# A nanobody against a DUF465 domain-containing protein

The target was a DUF465 domain-containing protein from Thermodesulfobacteriota, possibly just one domain of it. The site was a mostly helical surface where charged side chains surrounded hydrophobic ones.

Target sequence: MEPRDEAIAKILVKESEEFRREMEAHQRYERILEELNRRPHLTPEEEMERKKIQKLKLAGKDRMARMILAYRKAHPEVGS

Starting nanobody (VHH): EVQLVESGGGLVQAGGSLRLSCVASGITISNNLIAWYRQPPGNERDWVATIFNKYIQYADSVKGRFTVSRDNAKNTLYLQMNSLEPEDTATYYCWDNVNSIWGQGTLVTVSS

Structure prediction before any mutation:
């Protein structure tokens, strides 16, 4: 994450309930992935779960990136 | 169209138990990350618990007292709340991460 975008993310954590929820969901997906990654092998169903979680986590990151971009456009002075 | 509807709230004495329901339509709850949140009077919403498939996570403040379960045939998520404390008084919501949809909430009041 670029330093300007990281600064905006810190602002959004304080100002946006929606952004906070996406951050929390991201953390929950990460905890599941950490558990799956500790296992010596996964069943085919668990492999599908891992891929689905990775996709959902990425989708959440994309939503957060769009919120950061919207904030940056509305506040061009921040983090320049 | 995605909808979540919470129910089962009410007045209960401290030390008591209550079970909340979150009925979903337009999604299959076992496929999405669904979370319970609560909003105490005059405060912001706080995270309570999250379920994704078989993975369940709890906030420290409710660990050991609250249990999440799911009935896939009814497309319903449950929150079993035991050993209730006055601090658990709040409106409880379920939330679907994928669609960013809240239910309308169900009020839980715990009297001392």
């Amino acid at each position: 994450m670029e330093p300007r975008d990281e600064a905006i993310a810190k602002i959004l954590v304080k100002e946006s309930e929606e952004f906070r929820r996406e951050m929390e969901a991201h953390q929950r997906y990460e905890r599941i992935l950490e558990e799956l990654n500790r296992r010596p092998h996964l069943t085919p169903e668990e492999e599908m779960e891992r891929k689905k979680i990775q996709k959902l986590k990425l989708a959440g990151k994309d939503r957060m990136a769009r919120m950061i971009l919207a904030y940056r456009k509305a506040h061009p002075e921040v983090g320049s | 169209e995605v909808q979540l509807v919470e129910s089962g709230g009410g007045l209960v004495q401290a030390g008591g138990s209550l079970r909340l329901s979150c009925v979903a339509s337009g999604i299959t709850i076992s496929n999405n990350l669904i979370a319970w949140y609560r909003q105490p009077p005059g405060n912001e919403r706080d995270w309570v618990a999250t379920i994704f498939n078989k993975y369940i996570q709890y906030a420290d403040s409710v660990k050991g007292r609250f249990t999440v379960s799911r009935d896939n045939a009814k497309n319903t998520l449950y929150l079993q709340m035991n050993s209730l404390e006055p601090e658990d008084t709040a409106t409880y919501y379920c939330w679907d991460n994928v669609n960013s949809i809240w239910g309308q909430g169900t009020l839980v009041t715990v009297s001392s």

All structures and effects on binding were computed, and none was tested experimentally. Numbering is sequential along each chain, without an antibody scheme. A script chose the replacements, and each mutant was built on and compared with the running best, initially the starting design.

## CDR1 and the surface around target Tyr29

The first mutant carried N31D in CDR1, where the binder's Asn31 made a backbone hydrogen bond with target Lys52. Predicted binding was essentially unchanged, and the replacement was not kept. Asp31 preserved that bond and added a salt bridge to Lys52. An exposed ion pair may barely repay the cost of displacing water from its charges.

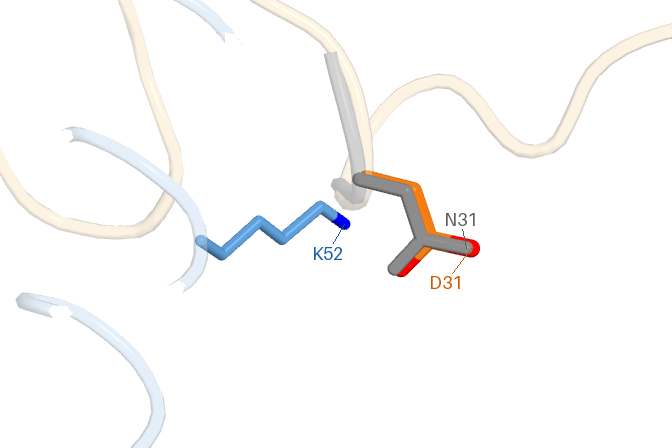
N31D beside target Lys52, with the old side chain gray, the new one orange and target residues blue. Here and below, any dashes link polar atoms that lie close in one sampled model; the discussion ignores those that don't recur across predictions.

Next came T50D, Q57R and N97R. In CDR2, Thr50 rested on target Arg28, while Gln57 hydrogen-bonded to that residue's backbone and lay against Arg28 and Arg31. Asn97 in CDR3 touched and hydrogen-bonded to target Tyr29. The modelled interaction became far weaker, and the mutant was discarded. No reliable binding arrangement emerged, though Arg57 might have been repelled by the target's arginines.

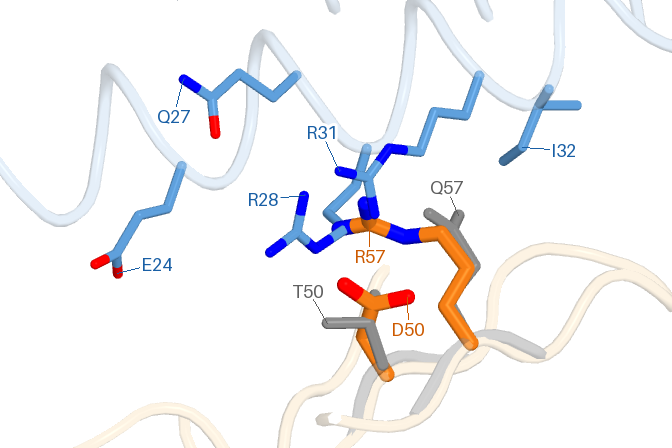
Q57R and T50D overlaid on the earlier pose, near target Glu24, Arg28 and Arg31.

L33S shortened a CDR1 leucine that leaned on target Tyr29. This alone was predicted to diminish binding greatly, so leucine stayed. The nanobody could no longer be placed with confidence, suggesting that serine was too small to engage the tyrosine.

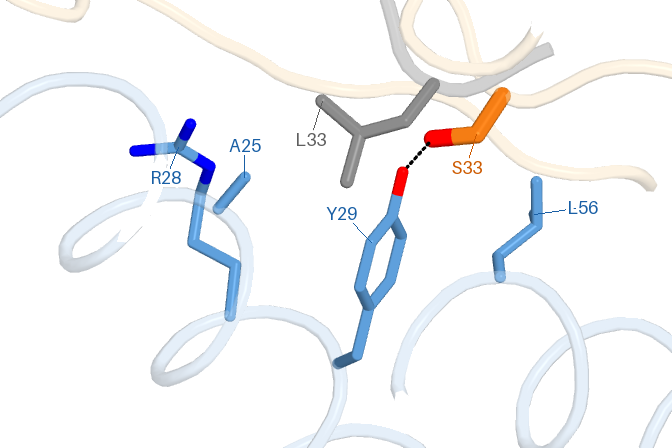
L33S with target Ala25, Arg28, Tyr29 and Leu56.

L33M, T50Y and N97S changed the binder's leucine and asparagine on target Tyr29, along with its threonine on target Arg28. The result was a much weaker modelled interaction, and the starting design remained the running best. With the pose uncertain, disturbed packing around Tyr29 and crowding by the new tyrosine were only possibilities.

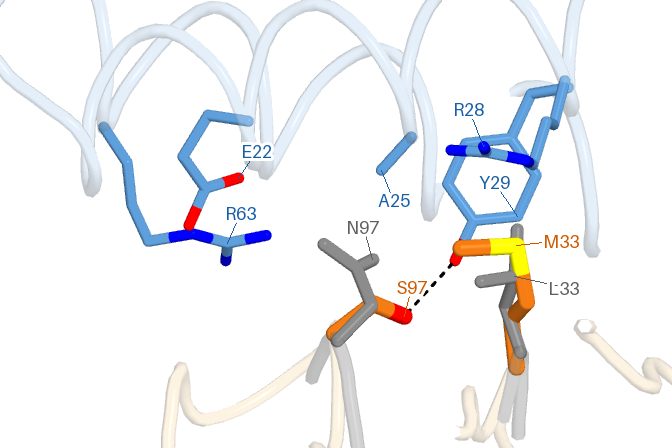
N97S and L33M near target Glu22, Arg28, Tyr29 and Arg63.

## The edges of CDR3 and CDR2

S100R put a long, positive side chain in CDR3, where serine had only grazed target Arg21. It was predicted to boost binding and joined the running best. Arg100 formed salt bridges with target Glu18 and Glu22 and lay against Arg63. Reaching the glutamates probably outweighed repulsion from that arginine. Contacts shifted elsewhere too: binder Leu33 reached target Leu56, framework Tyr37 switched its hydrogen bond from target Glu24 to Arg28, and framework Arg45 lost its salt bridge to target Glu17.

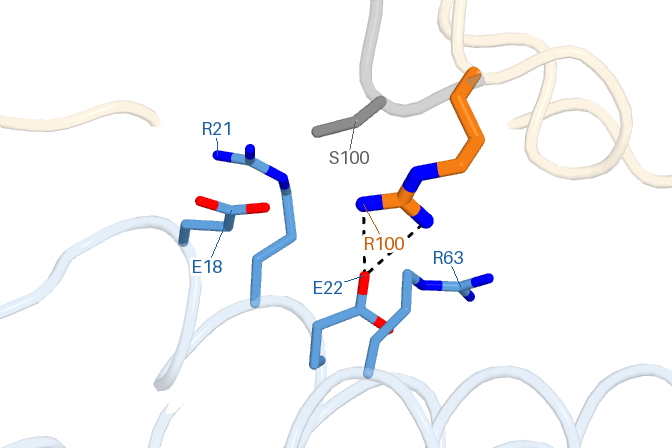
S100R among target Glu18, Arg21, Glu22 and Arg63.

The next mutant combined L33N, I34L, N53A and K54R. Binder Leu33 touched target Tyr29 and Leu56, while Ile34 had no lasting contact. In CDR2, Asn53 hydrogen-bonded to target Glu49, and Lys54 paired with target Glu46 near the positive Arg39. The modelled interaction held about level, so none was adopted. Asn33 hydrogen-bonded to Tyr29, Leu34 stayed out of contact, Ala53 touched Glu49, and Arg54 bridged Glu46 and Glu49. Gains and losses may have cancelled. In this company, position 33 tolerated a polar residue that still engaged Tyr29.

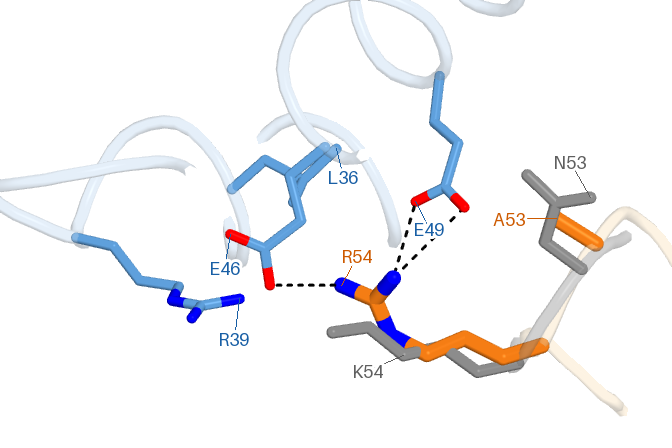
K54R and N53A with target Leu36, Arg39, Glu46 and Glu49.

## The aromatic residues of CDR2

N31Q, F52L and Y55E came together. Binder Asn31 had its backbone bond to target Lys52, and Phe52 nestled against target Glu49, Lys52 and Ile53. Binder Tyr55 covered target Ile32, Glu35 and Leu36 and hydrogen-bonded to Glu49. Predicted binding fell sharply, and the set was dropped. No dependable pose remained. Losing both rings, while bringing a negative charge toward hydrophobic and acidic neighbours, was a plausible cause.

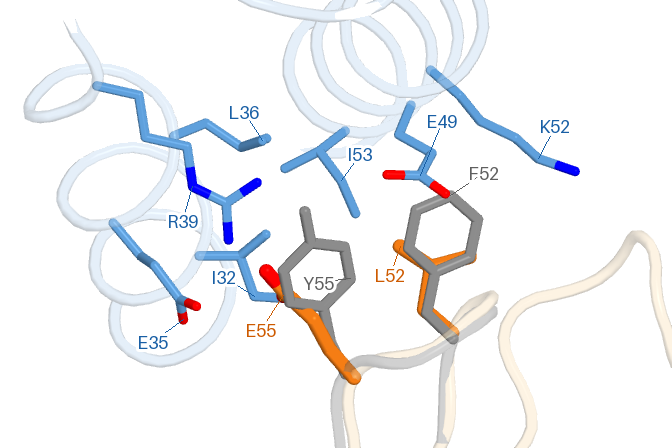
Y55E and F52L overlaid on the earlier pose, near target Ile32, Glu35, Leu36, Glu49 and Ile53.

N31K, F52Q and Y55M revisited those same contacts, joined by V98Y, at a CDR3 valine that brushed target Lys52 and Leu56. The modelled interaction got far weaker, leaving the running best in place. The geometry was unresolved, and although both CDR2 rings were again missing, no single replacement could be blamed.

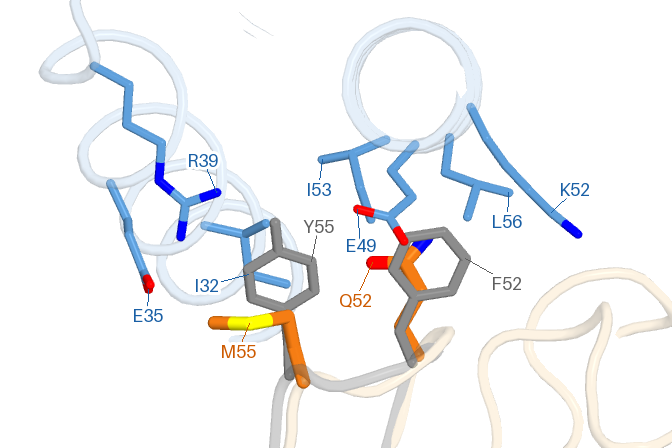
Y55M and F52Q overlaid on the earlier pose, near target Ile32, Glu49, Lys52 and Ile53.

F52N changed only the ring lying on target Glu49, Lys52 and Ile53. It was predicted to diminish binding severely and was rejected. The complex had no trustworthy arrangement. A small amide probably could not replace a broad nonpolar surface against the isoleucine and the carbon stems of its charged neighbours.

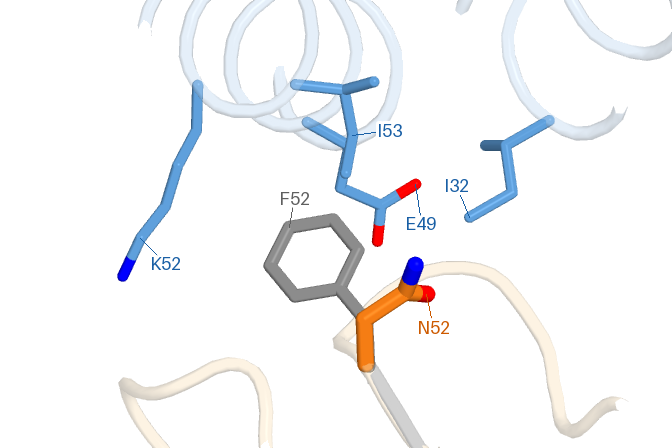
F52N overlaid on the earlier pose, with target Ile32, Glu49, Lys52 and Ile53.

F52Y added a hydroxyl to the same ring. The modelled interaction weakened, though less drastically, and phenylalanine was retained. Tyr52 touched target Ile32, Glu49 and Ile53 and hydrogen-bonded to Glu49, but left Lys52. Several framework contacts reverted to their starting pattern, hinting that accommodating the hydroxyl shifted the binder at a cost the new bond did not cover.

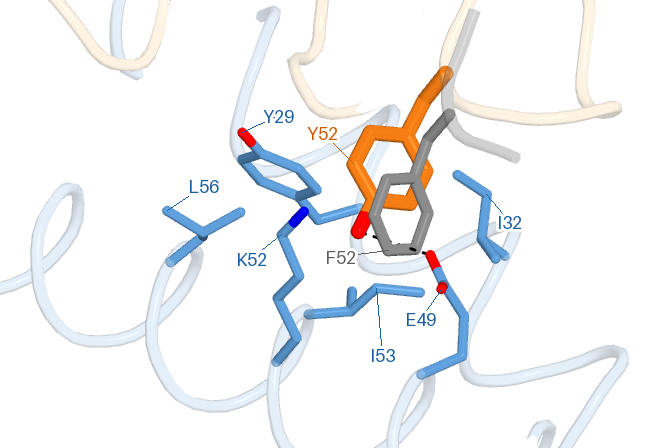
F52Y among target Tyr29, Ile32, Glu49, Lys52, Ile53 and Leu56.

## The charged rim

L33I, V98S and R100Y altered the binder's leucine on target Tyr29 and Leu56, its valine near target Lys52 and Leu56, and its arginine paired with target Glu18 and Glu22. Together they were predicted to diminish binding and were set aside. Ile33 kept the leucine's partners and added target Ile53, while Ser98 only skimmed Leu56. Tyr100 offered the glutamates hydrogen bonds in place of salt bridges, so lost charge attraction was a likely contributor.

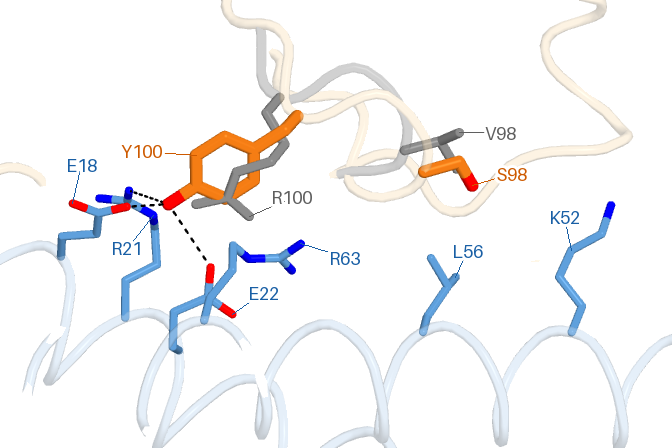
R100Y and V98S with target Glu18, Glu22, Lys52, Leu56 and Arg63.

Another mutant carried S30K, N53F and V98D. Binder Ser30 had no stable partner, Asn53 hydrogen-bonded to target Glu49, and Val98 scarcely reached target Lys52 and Leu56. The modelled interaction grew stronger, making this the running best. Lys30 remained out of contact, Phe53 lay against target Met48 and Glu49, and Asp98 formed a salt bridge with Lys52. Binder Asn32 also gained a hydrogen bond to Lys52, while Arg100 lost its pairing with target Glu18. The added packing, the polar contacts around Lys52, or both could have supplied the gain.

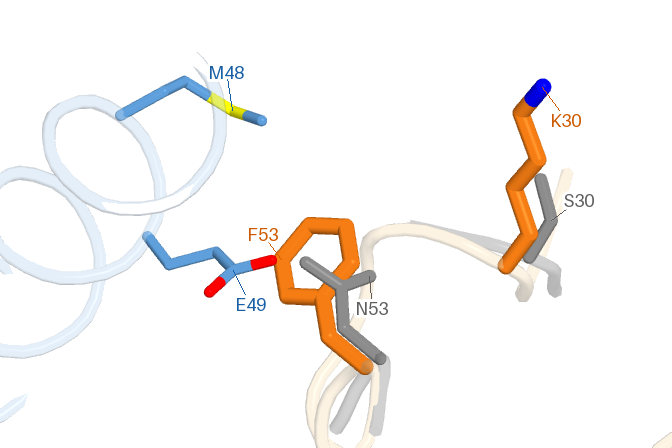
N53F and S30K with target Met48 and Glu49.

K54R was then tried alone, replacing the lysine that paired with target Glu46 near Arg39. Predicted binding diminished, and the running best was unchanged. Arg54 bridged both Glu46 and Glu49 on the target and remained near Arg39. These contacts did not explain the loss.

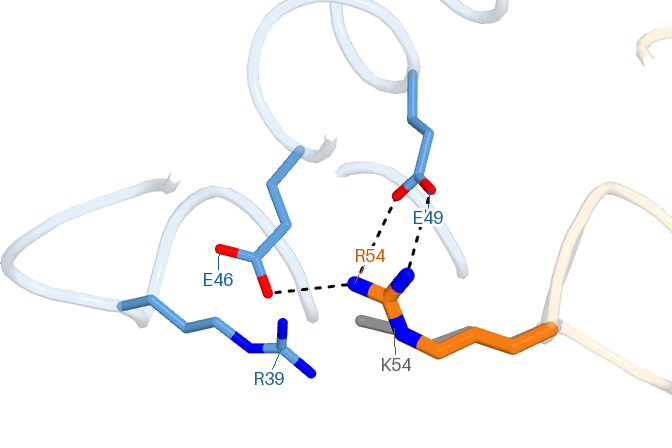
K54R beside target Arg39, Glu46 and Glu49.

K54R next appeared with I56K, D98G and R100S. Binder Ile56 had no persistent contact, whereas Lys54, Asp98 and Arg100 paired with target Glu46, Lys52 and Glu22, respectively. A far weaker modelled interaction ruled the mutant out. Arg54 paired with target Glu49 instead, Lys56 found no partner, and Gly98 and Ser100 hardly reached the target. Binder Asn31 and Asn32 also lost their hydrogen bonds to Lys52. Dismantling the CDR3 salt bridges probably contributed.

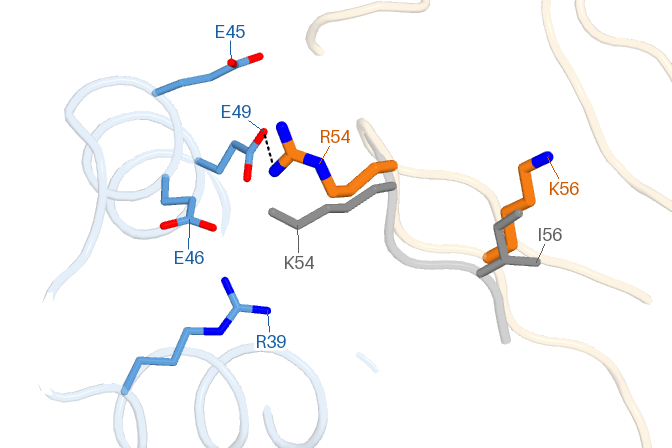
K54R and I56K with target Arg39, Glu45, Glu46 and Glu49.

## The loops facing target Tyr29 and Lys52

F52G, N97W and D98S replaced the binder's ring on target Ile32, Glu49, Lys52 and Ile53, its asparagine bonded to target Tyr29, and its aspartate paired with Lys52. They were predicted to diminish binding greatly and were not carried forward. No clear pose was found. Removing the ring might have sufficed, given F52N, but the other replacements were not separated from it.

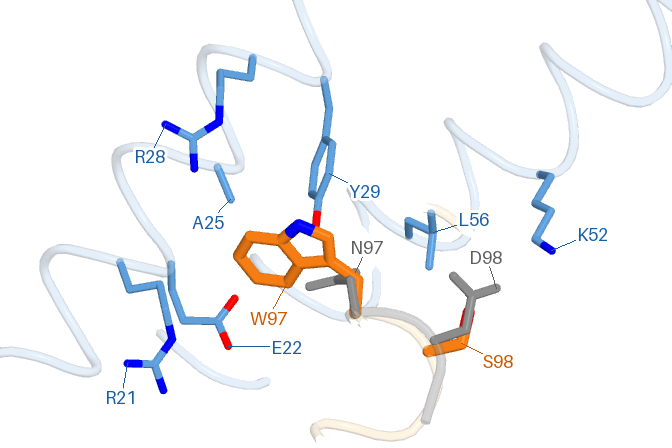
N97W and D98S overlaid on the earlier pose, near target Glu22, Tyr29, Lys52 and Leu56.

F52W enlarged that same ring, alongside N31W, at the backbone bond to target Lys52, and R100Q, at the salt bridge to target Glu22. The modelled interaction became much weaker, so the running best stood. Trp31 kept the backbone bond and touched target Glu45. Trp52 lost contact with Lys52, and Gln100 hydrogen-bonded to target Arg63 but gave up the salt bridge. An oversized ring and the missing charge were both plausible causes.

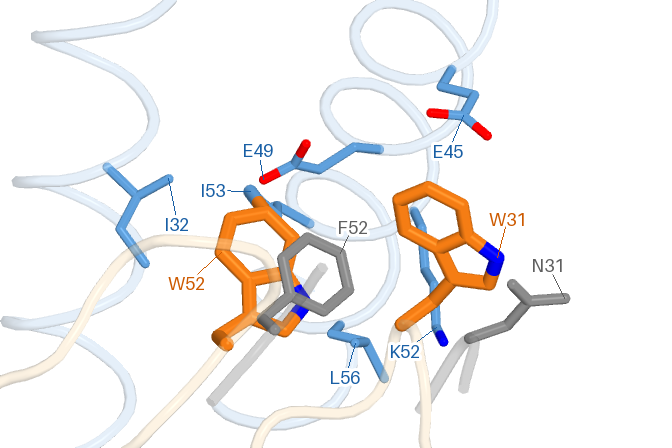
F52W and N31W near target Ile32, Glu45, Glu49, Lys52 and Ile53.

T28K, N31D, K54R and N97E followed. Binder Thr28 had no regular contact, Asn31 made its backbone bond to target Lys52, Lys54 paired with target Glu46, and Asn97 hydrogen-bonded to target Tyr29. This combination was predicted to boost binding and became the running best. Glu97 kept the hydrogen bond, lay against target Tyr29 and Leu56, and formed a salt bridge with Arg63, despite the nearby Glu22. Lys28 found no partner, Asp31 kept the backbone bond, and Arg54 added a bridge to target Glu49, which lost its hydrogen bond to binder Tyr55. Since N31D alone had been neutral and K54R alone unfavourable, Glu97 was the likeliest contributor, although no mutant isolated it.

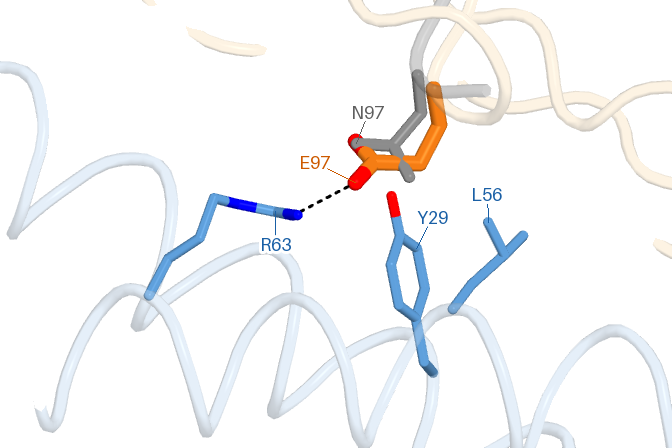
N97E with target Tyr29, Leu56 and Arg63.

L33F, T50N and E97K changed the binder's leucine on target Tyr29 and Leu56, its threonine grazing target Arg28, and its glutamate engaging target Tyr29, Leu56 and Arg63. The modelled interaction got far weaker, and the mutant was dropped. Its placement was too uncertain to assign contacts. Lys97 may have repelled Arg63, and Phe33 may have crowded Tyr29.

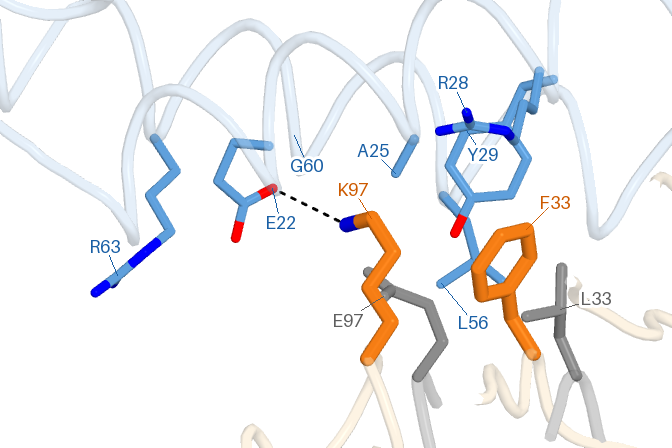
E97K and L33F near target Glu22, Tyr29, Leu56 and Arg63.

## The whole interface

The best design overall carried T28K, S30K, N31D, N53F, K54R, N97E, V98D and S100R. Its interface was confidently predicted, and its modelled interaction was far stronger than that of the starting design.

Final sequence: EVQLVESGGGLVQAGGSLRLSCVASGIKIKDNLIAWYRQPPGNERDWVATIFFRYIQYADSVKGRFTVSRDNAKNTLYLQMNSLEPEDTATYYCWDEDNRIWGQGTLVTVSS

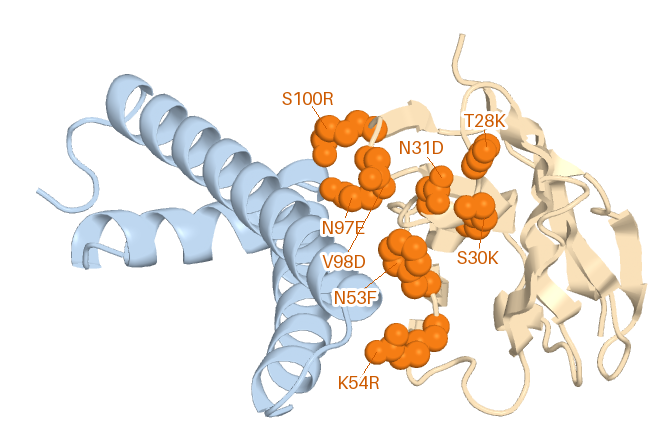
The final complex, with the target pale blue, the binder pale orange and side chains that differ from the start as orange spheres.

The predictions favoured a closely fitted nonpolar centre. Binder position 52 preferred phenylalanine against target Glu49, Lys52 and Ile53, and even tyrosine fell short. Binder Leu33 suited target Tyr29 and Leu56, although asparagine was tolerated in one combination. Binder Tyr55 covered target Ile32 and Leu36, and Phe53 lay on target Glu49 and Lys52, but neither position was changed alone. Framework Tyr37, Glu44, Arg45, Trp47 and Trp102, never varied, met the target helix from Glu17 to Arg28.

Around that centre, the predictions favoured complementary charges in CDR3: arginine at 100 near target Glu22 and, on evidence from combined replacements, glutamate at 97 near target Arg63 and aspartate at 98 near target Lys52. They argued against removing the ring at binder position 52, shrinking 33 to serine and, less directly, stripping or reversing the CDR3 charges. An extra salt bridge was not enough in itself, since neither N31D nor K54R alone was predicted to boost binding.